Biochemist: What surface does the binder cover on this target, a GIY-YIG domain-containing protein from candidate division MSBL1?

Structural biologist: A patch of helices, loops and short stretches of strand. Every structure and binding outcome here is a computed prediction, with no measurement behind it.

Biochemist: The target sequence is MRGTYTLLIQLSDDIGLKIGSLGEIDFETGAYAYVGSALKNLNKRVERHLREEKNLHWHIDYLLTEAPINEVLYGEGEERKECDIASVLAEKFPSIEGFGASDCQCKSHLFYSKEISVLRKDVTSSYEKVGLQPRTWENG

The starting nanobody, numbered sequentially along its chain, is DVQLQESGGGLVQAGGSLRLSCAASGSLVSYRQKGWWRQAPGKEREFVARITRDGDIKLADSVKGRFTISIDSAENTLALQMNRLKPEDTAVYYCFAANYLAYWGQGTQVTVSS

A model of the two together, with the target as the first chain:
């Protein structure tokens, strides 16, 4: 299964983290949406984010050590839609520049809001705008 | 995966105390974070308290000095001692535990009457 996914993440404290090659980044208390795509296997990609990982490779791996995933949204599709979704979200939300975007033209794939419900609503809408049916990932 | 079940909620007068407990199906001490959030009717879920695997404790400003979080590794339970309760503490209280994915309990109602 191919598709695009979004991790809805909740951070309970202001924190500074070293994010791989991006260096030290300050994260505010609130909610974050991380947008990604899986061109081969969406299930395996999402499951990697959900399990504990000792080797930190992606920018998101560093953030997830401190800020747990509250929910995963996804949309199945043959085309890579993560940058299209990121462009829609960039119109409404501040972002962490360069985060998750090392090999694309997007400014960022990590977006912030004080309230997770606001992010969830607009992420859901962004999937629909790019022609995907948003679904909730079932854990366990 | 862990299953969480809250208990100890109820009706209490302002100024009173309650102790919430959260029983877990797997080892709580191994999780990076565990704690409590609450949700009042018509409001966003809000952070209350958490304790990390290393023993670091964070409390929301609104509950500092009144609430205490603790973990009993022998009983495998997480507790929230709530003192000097106020009507604004009325909410459903949810236990959580997380390494990367947060697992939530079903919640327990706390109602503080004036």
């Amino acid at each position: 299964m191919r598709g695009t996914y979004t991790l809805l993440i909740q951070l309970s404290d202001d924190i500074g983290l070293k994010i791989g090659s991006l260096g030290e980044i300050d994260f505010e208390t609130g909610a974050y949406a991380y947008v990604g795509s899986a061109l081969k296997n969406l299930n395996k990609r999402v499951e990697r984010h959900l399990r504990e990982e000792k080797n930190l490779h992606w920018h998101i791996d560093y953030l997830l050590t401190e800020a747990p995933i509250n929910e995963v949204l996804y949309g199945e599709g043959e085309e890579r839609k993560e940058c299209d979704i990121a462009s829609v979200l960039a119109e409404k939300f501040p972002s962490i520049e360069g985060f998750g975007a090392s090999d694309c033209q997007c400014k960022s794939h990590l977006f912030y809001s004080k309230e997770i419900s606001v992010l969830r609503k607009d992420v859901t809408s962004s999937y629909e705008k790019v022609g995907l049916q948003p679904r909730t990932w079932e854990n366990g | 995966d862990v299953q969480l079940q809250e208990s100890g909620g109820g009706l209490v007068q302002a100024g009173g105390s309650l102790r919430l407990s959260c029983a877990a199906s797997g080892s709580l001490v191994s999780y990076r974070q565990k704690g409590w959030w609450r949700q009042a009717p018509g409001k966003e879920r809000e952070f209350v308290a958490r304790i990390t695997r290393d023993g670091d404790i964070k409390l929301a400003d609104s509950v500092k000095g009144r609430f205490t979080i603790s973990i009993d590794s022998a009983e495998n339970t997480l507790a929230l001692q709530m003192n000097r309760l106020k009507p604004e503490d009325t909410a459903v209280y949810y236990c959580f535990a997380a390494n990367y994915l947060a697992y939530w309990g079903q919640g327990t109602q706390v109602t503080v009457s004036s």

What does Arg32→Tyr do in the binder's CDR1?

Structural biologist: It is predicted to bind worse. Neither this candidate nor the starting design settles into a reliable pose, so contacts cannot explain the difference. The start remains our reference, the best design so far.

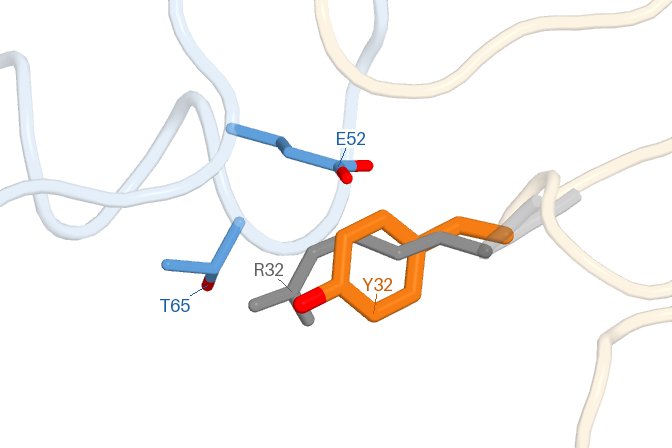
Arg32→Tyr beside target Glu52 and Thr65, with the old side chain gray, the new one orange and target residues blue. Here and below, any dashes link polar atoms that lie close in one sampled model; the text goes by what most predictions agree on, which may be fewer bonds.

Biochemist: And Asn99→His, in CDR3?

Structural biologist: That candidate is predicted to bind better and becomes the reference. A defined pose emerges, with the histidine resting against target Glu52 and hydrogen-bonding to it. Its ring may suit that acidic residue by offering both a donor and a flat surface.

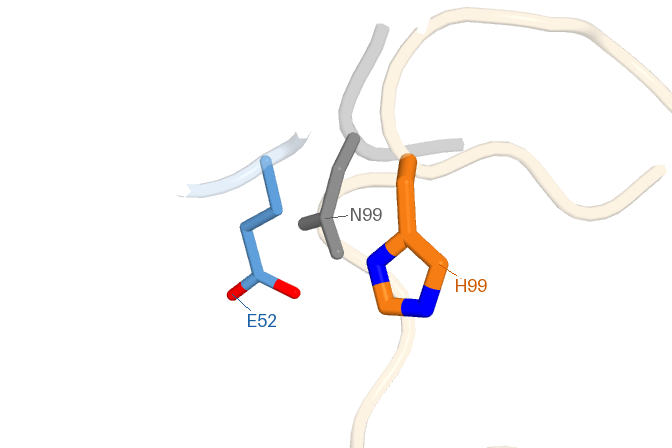
Asn99→His with target Glu52.

Biochemist: What about Arg53→Lys in CDR2?

Structural biologist: Predicted binding is worse. The arginine forms a salt bridge with target Glu52, and with lysine the pose becomes uncertain. Positive charge alone seems insufficient; arginine's reach and broad guanidinium group may matter.

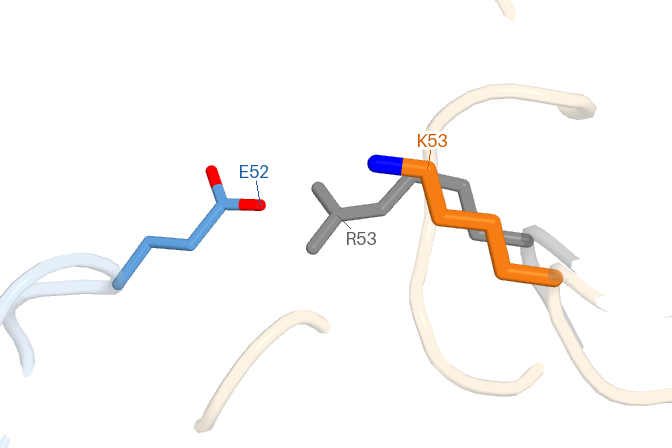
Arg53→Lys with target Glu52.

Biochemist: How does Tyr100→Ile + Leu101→Gln + Ala102→Ser fare in CDR3?

Structural biologist: It is predicted to bind far worse. In the reference, Tyr100 lies against target Leu50, Arg51, Glu52, Lys54 and Leu64, while Leu101 touches target Leu50, Ile69 and Asn139. Binder residues 100 and 102 also make backbone hydrogen bonds with target Ile69. No dependable pose survives, though I can't single out one change.

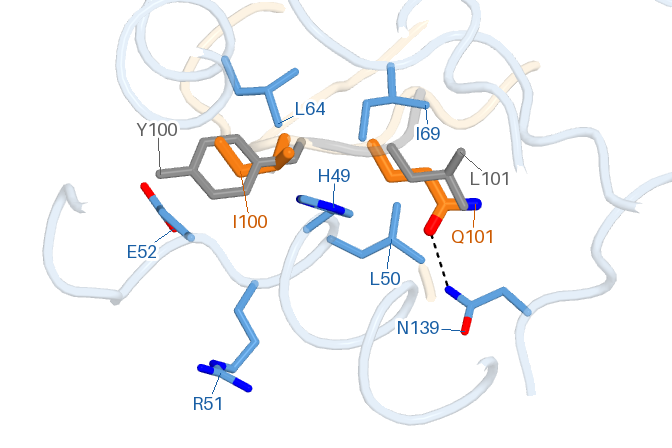
Tyr100→Ile + Leu101→Gln near target Leu50, Glu52, Leu64 and Ile69.

Biochemist: Take Tyr100→Ser by itself.

Structural biologist: The prediction is for far worse binding, and the pose dissolves. Serine is probably too small to cover the surface around target Leu50 and Leu64 as tyrosine does.

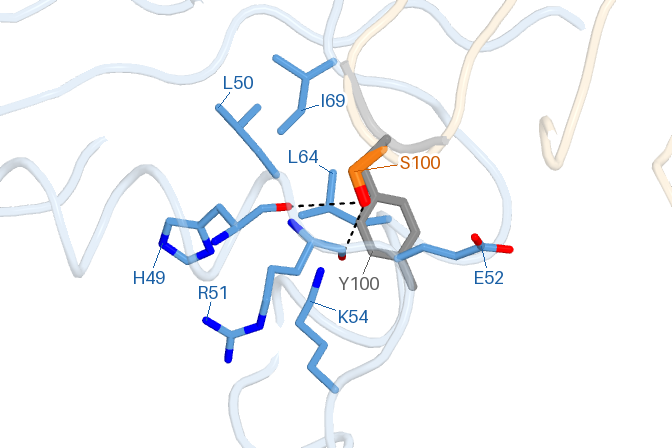
Tyr100→Ser near target Leu50, Arg51, Glu52 and Leu64.

Biochemist: Suppose we make Tyr100→His + Leu101→Phe + Tyr103→Val.

Structural biologist: This too is predicted to bind far worse, with no clear placement. It alters both CDR3 residues that rest on target Leu50, along with Tyr103, which touches target Asn139. Their separate effects are unresolved.

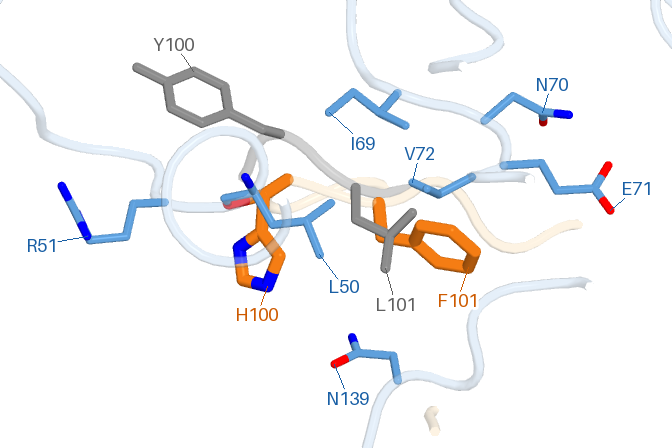
Tyr100→His + Leu101→Phe near target Leu50, Ile69 and Asn139.

Biochemist: And Arg53→His + Tyr100→Ser + Ala102→Gly?

Structural biologist: Far worse binding is predicted, without a stable pose. Serine at 100 is already damaging alone. Removing the arginine that pairs with target Glu52, or loosening the backbone beside target Ile69 with glycine, could add to that.

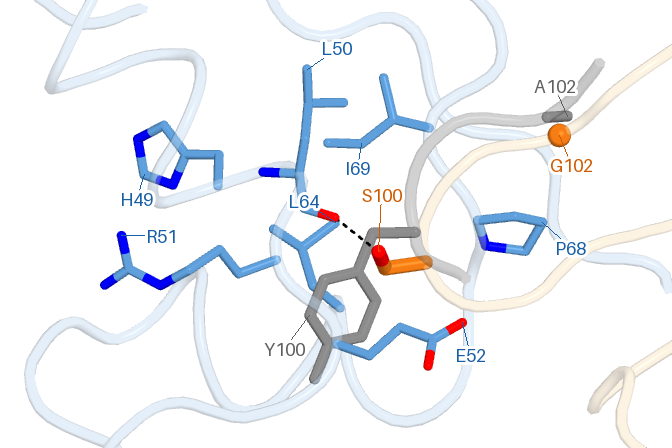
Tyr100→Ser + Ala102→Gly near target Leu50, Pro68 and Ile69.

Biochemist: What happens with Arg32→Gln + Arg53→Lys + Tyr100→Phe?

Structural biologist: The candidate is predicted to bind far worse, and its position is undefined. It replaces Arg32, which hydrogen-bonds to the backbone of target Thr65, repeats the unfavorable lysine and trims the tyrosine. Any of these could contribute.

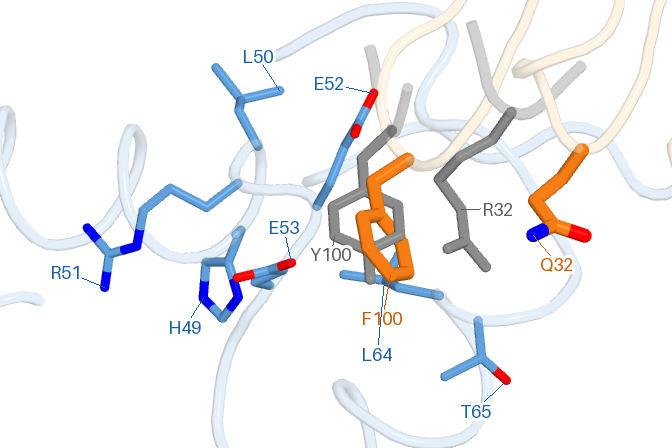
Tyr100→Phe + Arg32→Gln near target Leu50, Glu52, Leu64 and Thr65.

Biochemist: How about Tyr31→Arg + Asp56→Thr + His99→Gly?

Structural biologist: Predicted binding is far worse, with no trustworthy pose. Binder Tyr31 and Asp56 have no persistent target contact, so I suspect the loss of His99's hydrogen bond to target Glu52, though this combination doesn't isolate it.

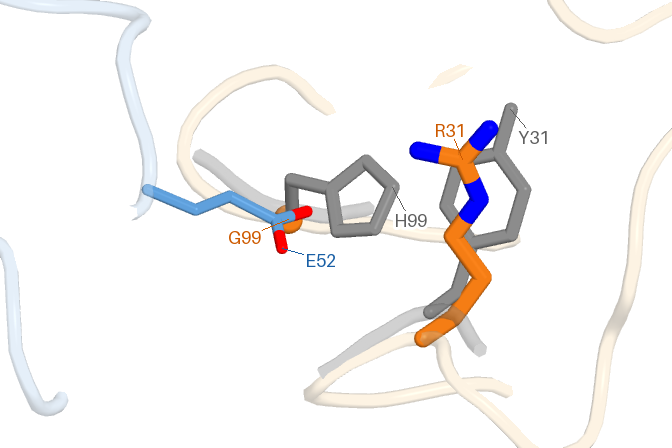
His99→Gly + Tyr31→Arg with target Glu52.

Biochemist: What does reversing a charge with Arg53→Glu do?

Structural biologist: It is predicted to bind far worse, and the pose is lost. A carboxylate replaces the salt-bridge partner of target Glu52, so the two acids would probably repel.

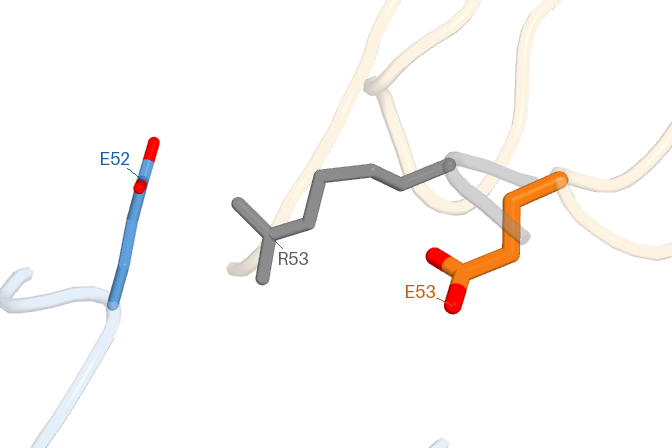
Arg53→Glu with target Glu52.

Biochemist: And Ala102→Gln alone?

Structural biologist: The model predicts far worse binding and no settled pose. Alanine's backbone hydrogen-bonds to target Ile69. Glutamine could in principle do likewise, so its polar side chain may be what fits poorly.

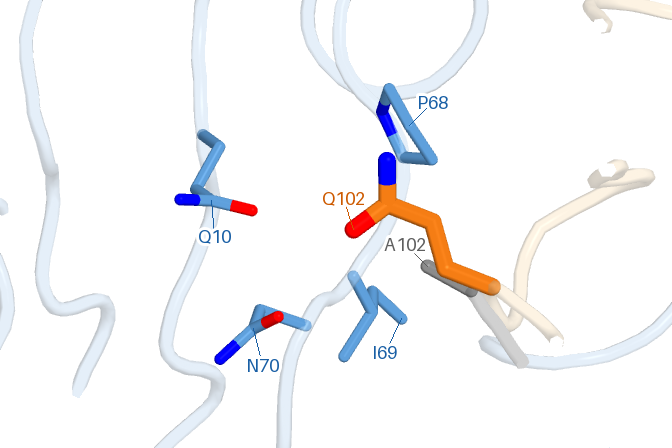
Ala102→Gln near target Gln10, Pro68, Ile69 and Asn70.

Biochemist: What about just Tyr100→Phe?

Structural biologist: That is predicted to bind far worse, losing the pose. Only a hydroxyl is removed, and tyrosine shows no side-chain hydrogen bond to the target, so the contacts don't explain a drop this large.

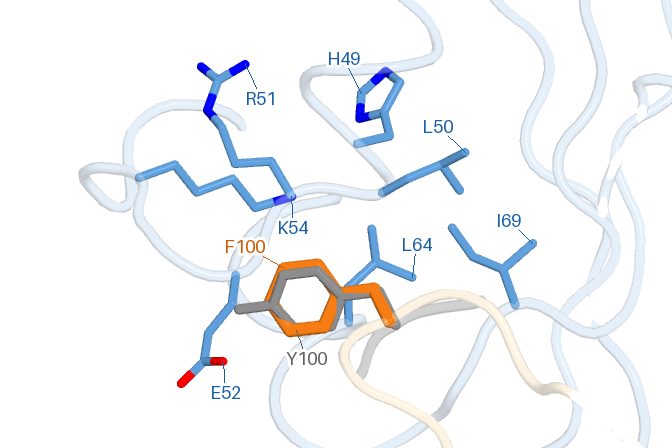
Tyr100→Phe near target Leu50, Arg51, Glu52, Lys54 and Leu64.

Biochemist: How does Ala102→Ile fare?

Structural biologist: It is predicted to bind better, and takes over as the reference. Isoleucine keeps the backbone hydrogen bond with target Ile69 and adds packing against target Pro68, Ile69 and Asn70. A larger nonpolar side chain apparently covers surface that alanine leaves open.

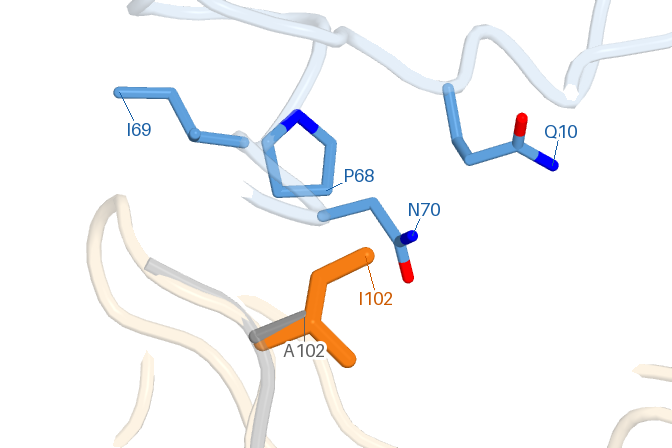
Ala102→Ile near target Gln10, Pro68, Ile69 and Asn70.

Biochemist: And Tyr31→Phe + Tyr100→Met + Tyr103→His?

Structural biologist: Better binding is predicted, so all three carry forward. Met100 keeps tyrosine's backbone bond and its packing, except against target Lys54. Binder residue 31 still makes no lasting contact, and His103 gives up the hydrogen bond Tyr103 now makes to target Asn139. Meanwhile binder Arg32 gains one to the backbone of target Leu64. Flexible methionine may mold to this surface, but the credit belongs to the set.

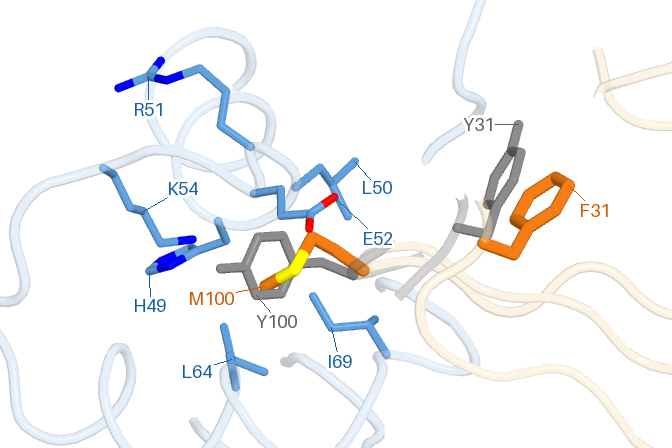
Tyr100→Met + Tyr31→Phe near target Leu50, Arg51, Glu52 and Leu64.

Biochemist: What does Ile102→Thr do?

Structural biologist: It is predicted to bind far worse. Threonine keeps the backbone bond and even adds a hydrogen bond to the backbone of target Ile69, but loses the packing on target Pro68, Ile69 and Asn70. Nonpolar coverage seems worth more here than an extra polar contact.

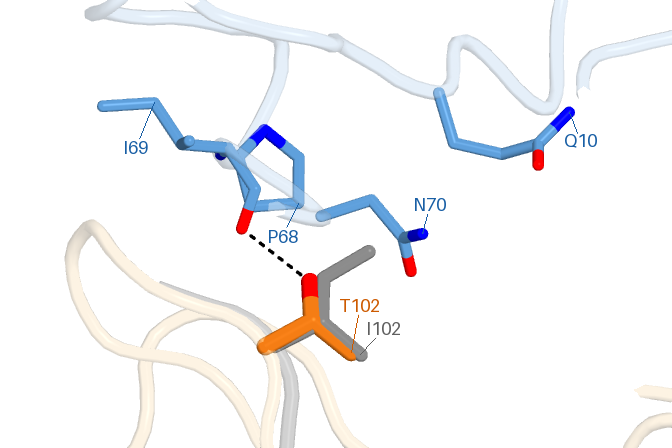
Ile102→Thr near target Pro68, Ile69 and Asn70.

Biochemist: And Arg50→Lys + Asp54→Gly + Asp56→Thr in CDR2?

Structural biologist: This candidate is predicted to bind better and becomes the reference. Binder Arg50 only grazes target Ser12 and Asp13, whereas lysine hydrogen-bonds to the serine and forms a salt bridge with the aspartate. Binder positions 54 and 56 have no regular contact before or after, though shedding two acids may help near an acidic surface. Binder Trp37 now rests on target Ser12, and binder Arg32 trades its bond to target Leu64 for a salt bridge with target Glu52. No single change can be credited.

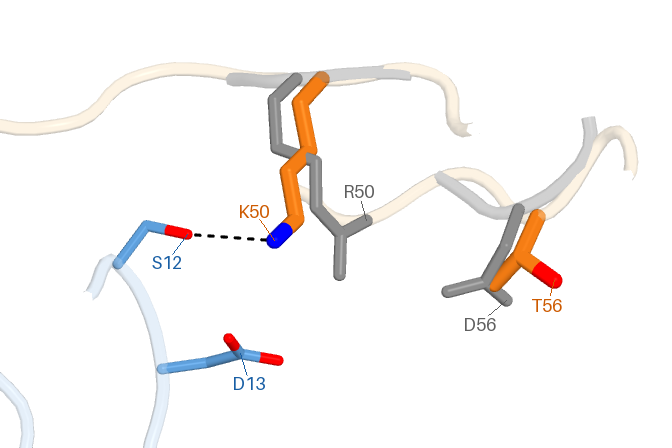
Arg50→Lys + Asp56→Thr with target Ser12 and Asp13.

Biochemist: Which design is best overall?

Structural biologist: That last one, which has a confidently modelled interface and is predicted to bind far better than the start. It carries Tyr31→Phe + Arg50→Lys + Asp54→Gly + Asp56→Thr + Asn99→His + Tyr100→Met + Ala102→Ile + Tyr103→His.

Its sequence is DVQLQESGGGLVQAGGSLRLSCAASGSLVSFRQKGWWRQAPGKEREFVAKITRGGTIKLADSVKGRFTISIDSAENTLALQMNRLKPEDTAVYYCFAAHMLIHWGQGTQVTVSS

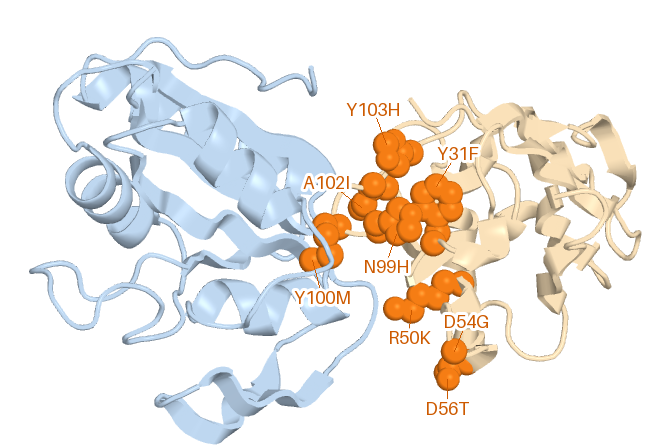
The final complex, with the target pale blue, the binder pale orange and side chains that differ from the start as orange spheres.

Biochemist: So what does this target want from a binder?

Structural biologist: The predictions favor a CDR3 that bonds backbone to backbone with target Ile69 and lays nonpolar side chains around it. Binder Met100 covers target Leu50 and Leu64, Leu101 covers target Leu50 and Ile69, and Ile102 covers target Pro68 through Asn70.

Around that core, they favor positive charges and hydrogen-bond donors: binder Arg32, Arg53 and His99 for target Glu52, and binder Lys50 and Lys58 for target Asp13. Framework residues help too, with binder Trp37 and Phe47 on target Ser12 and Trp104 hydrogen-bonding to target Asn70.

In the binder, the predictions argue against lysine or glutamate at 53, serine or phenylalanine at 100, and polar side chains such as glutamine or threonine at 102.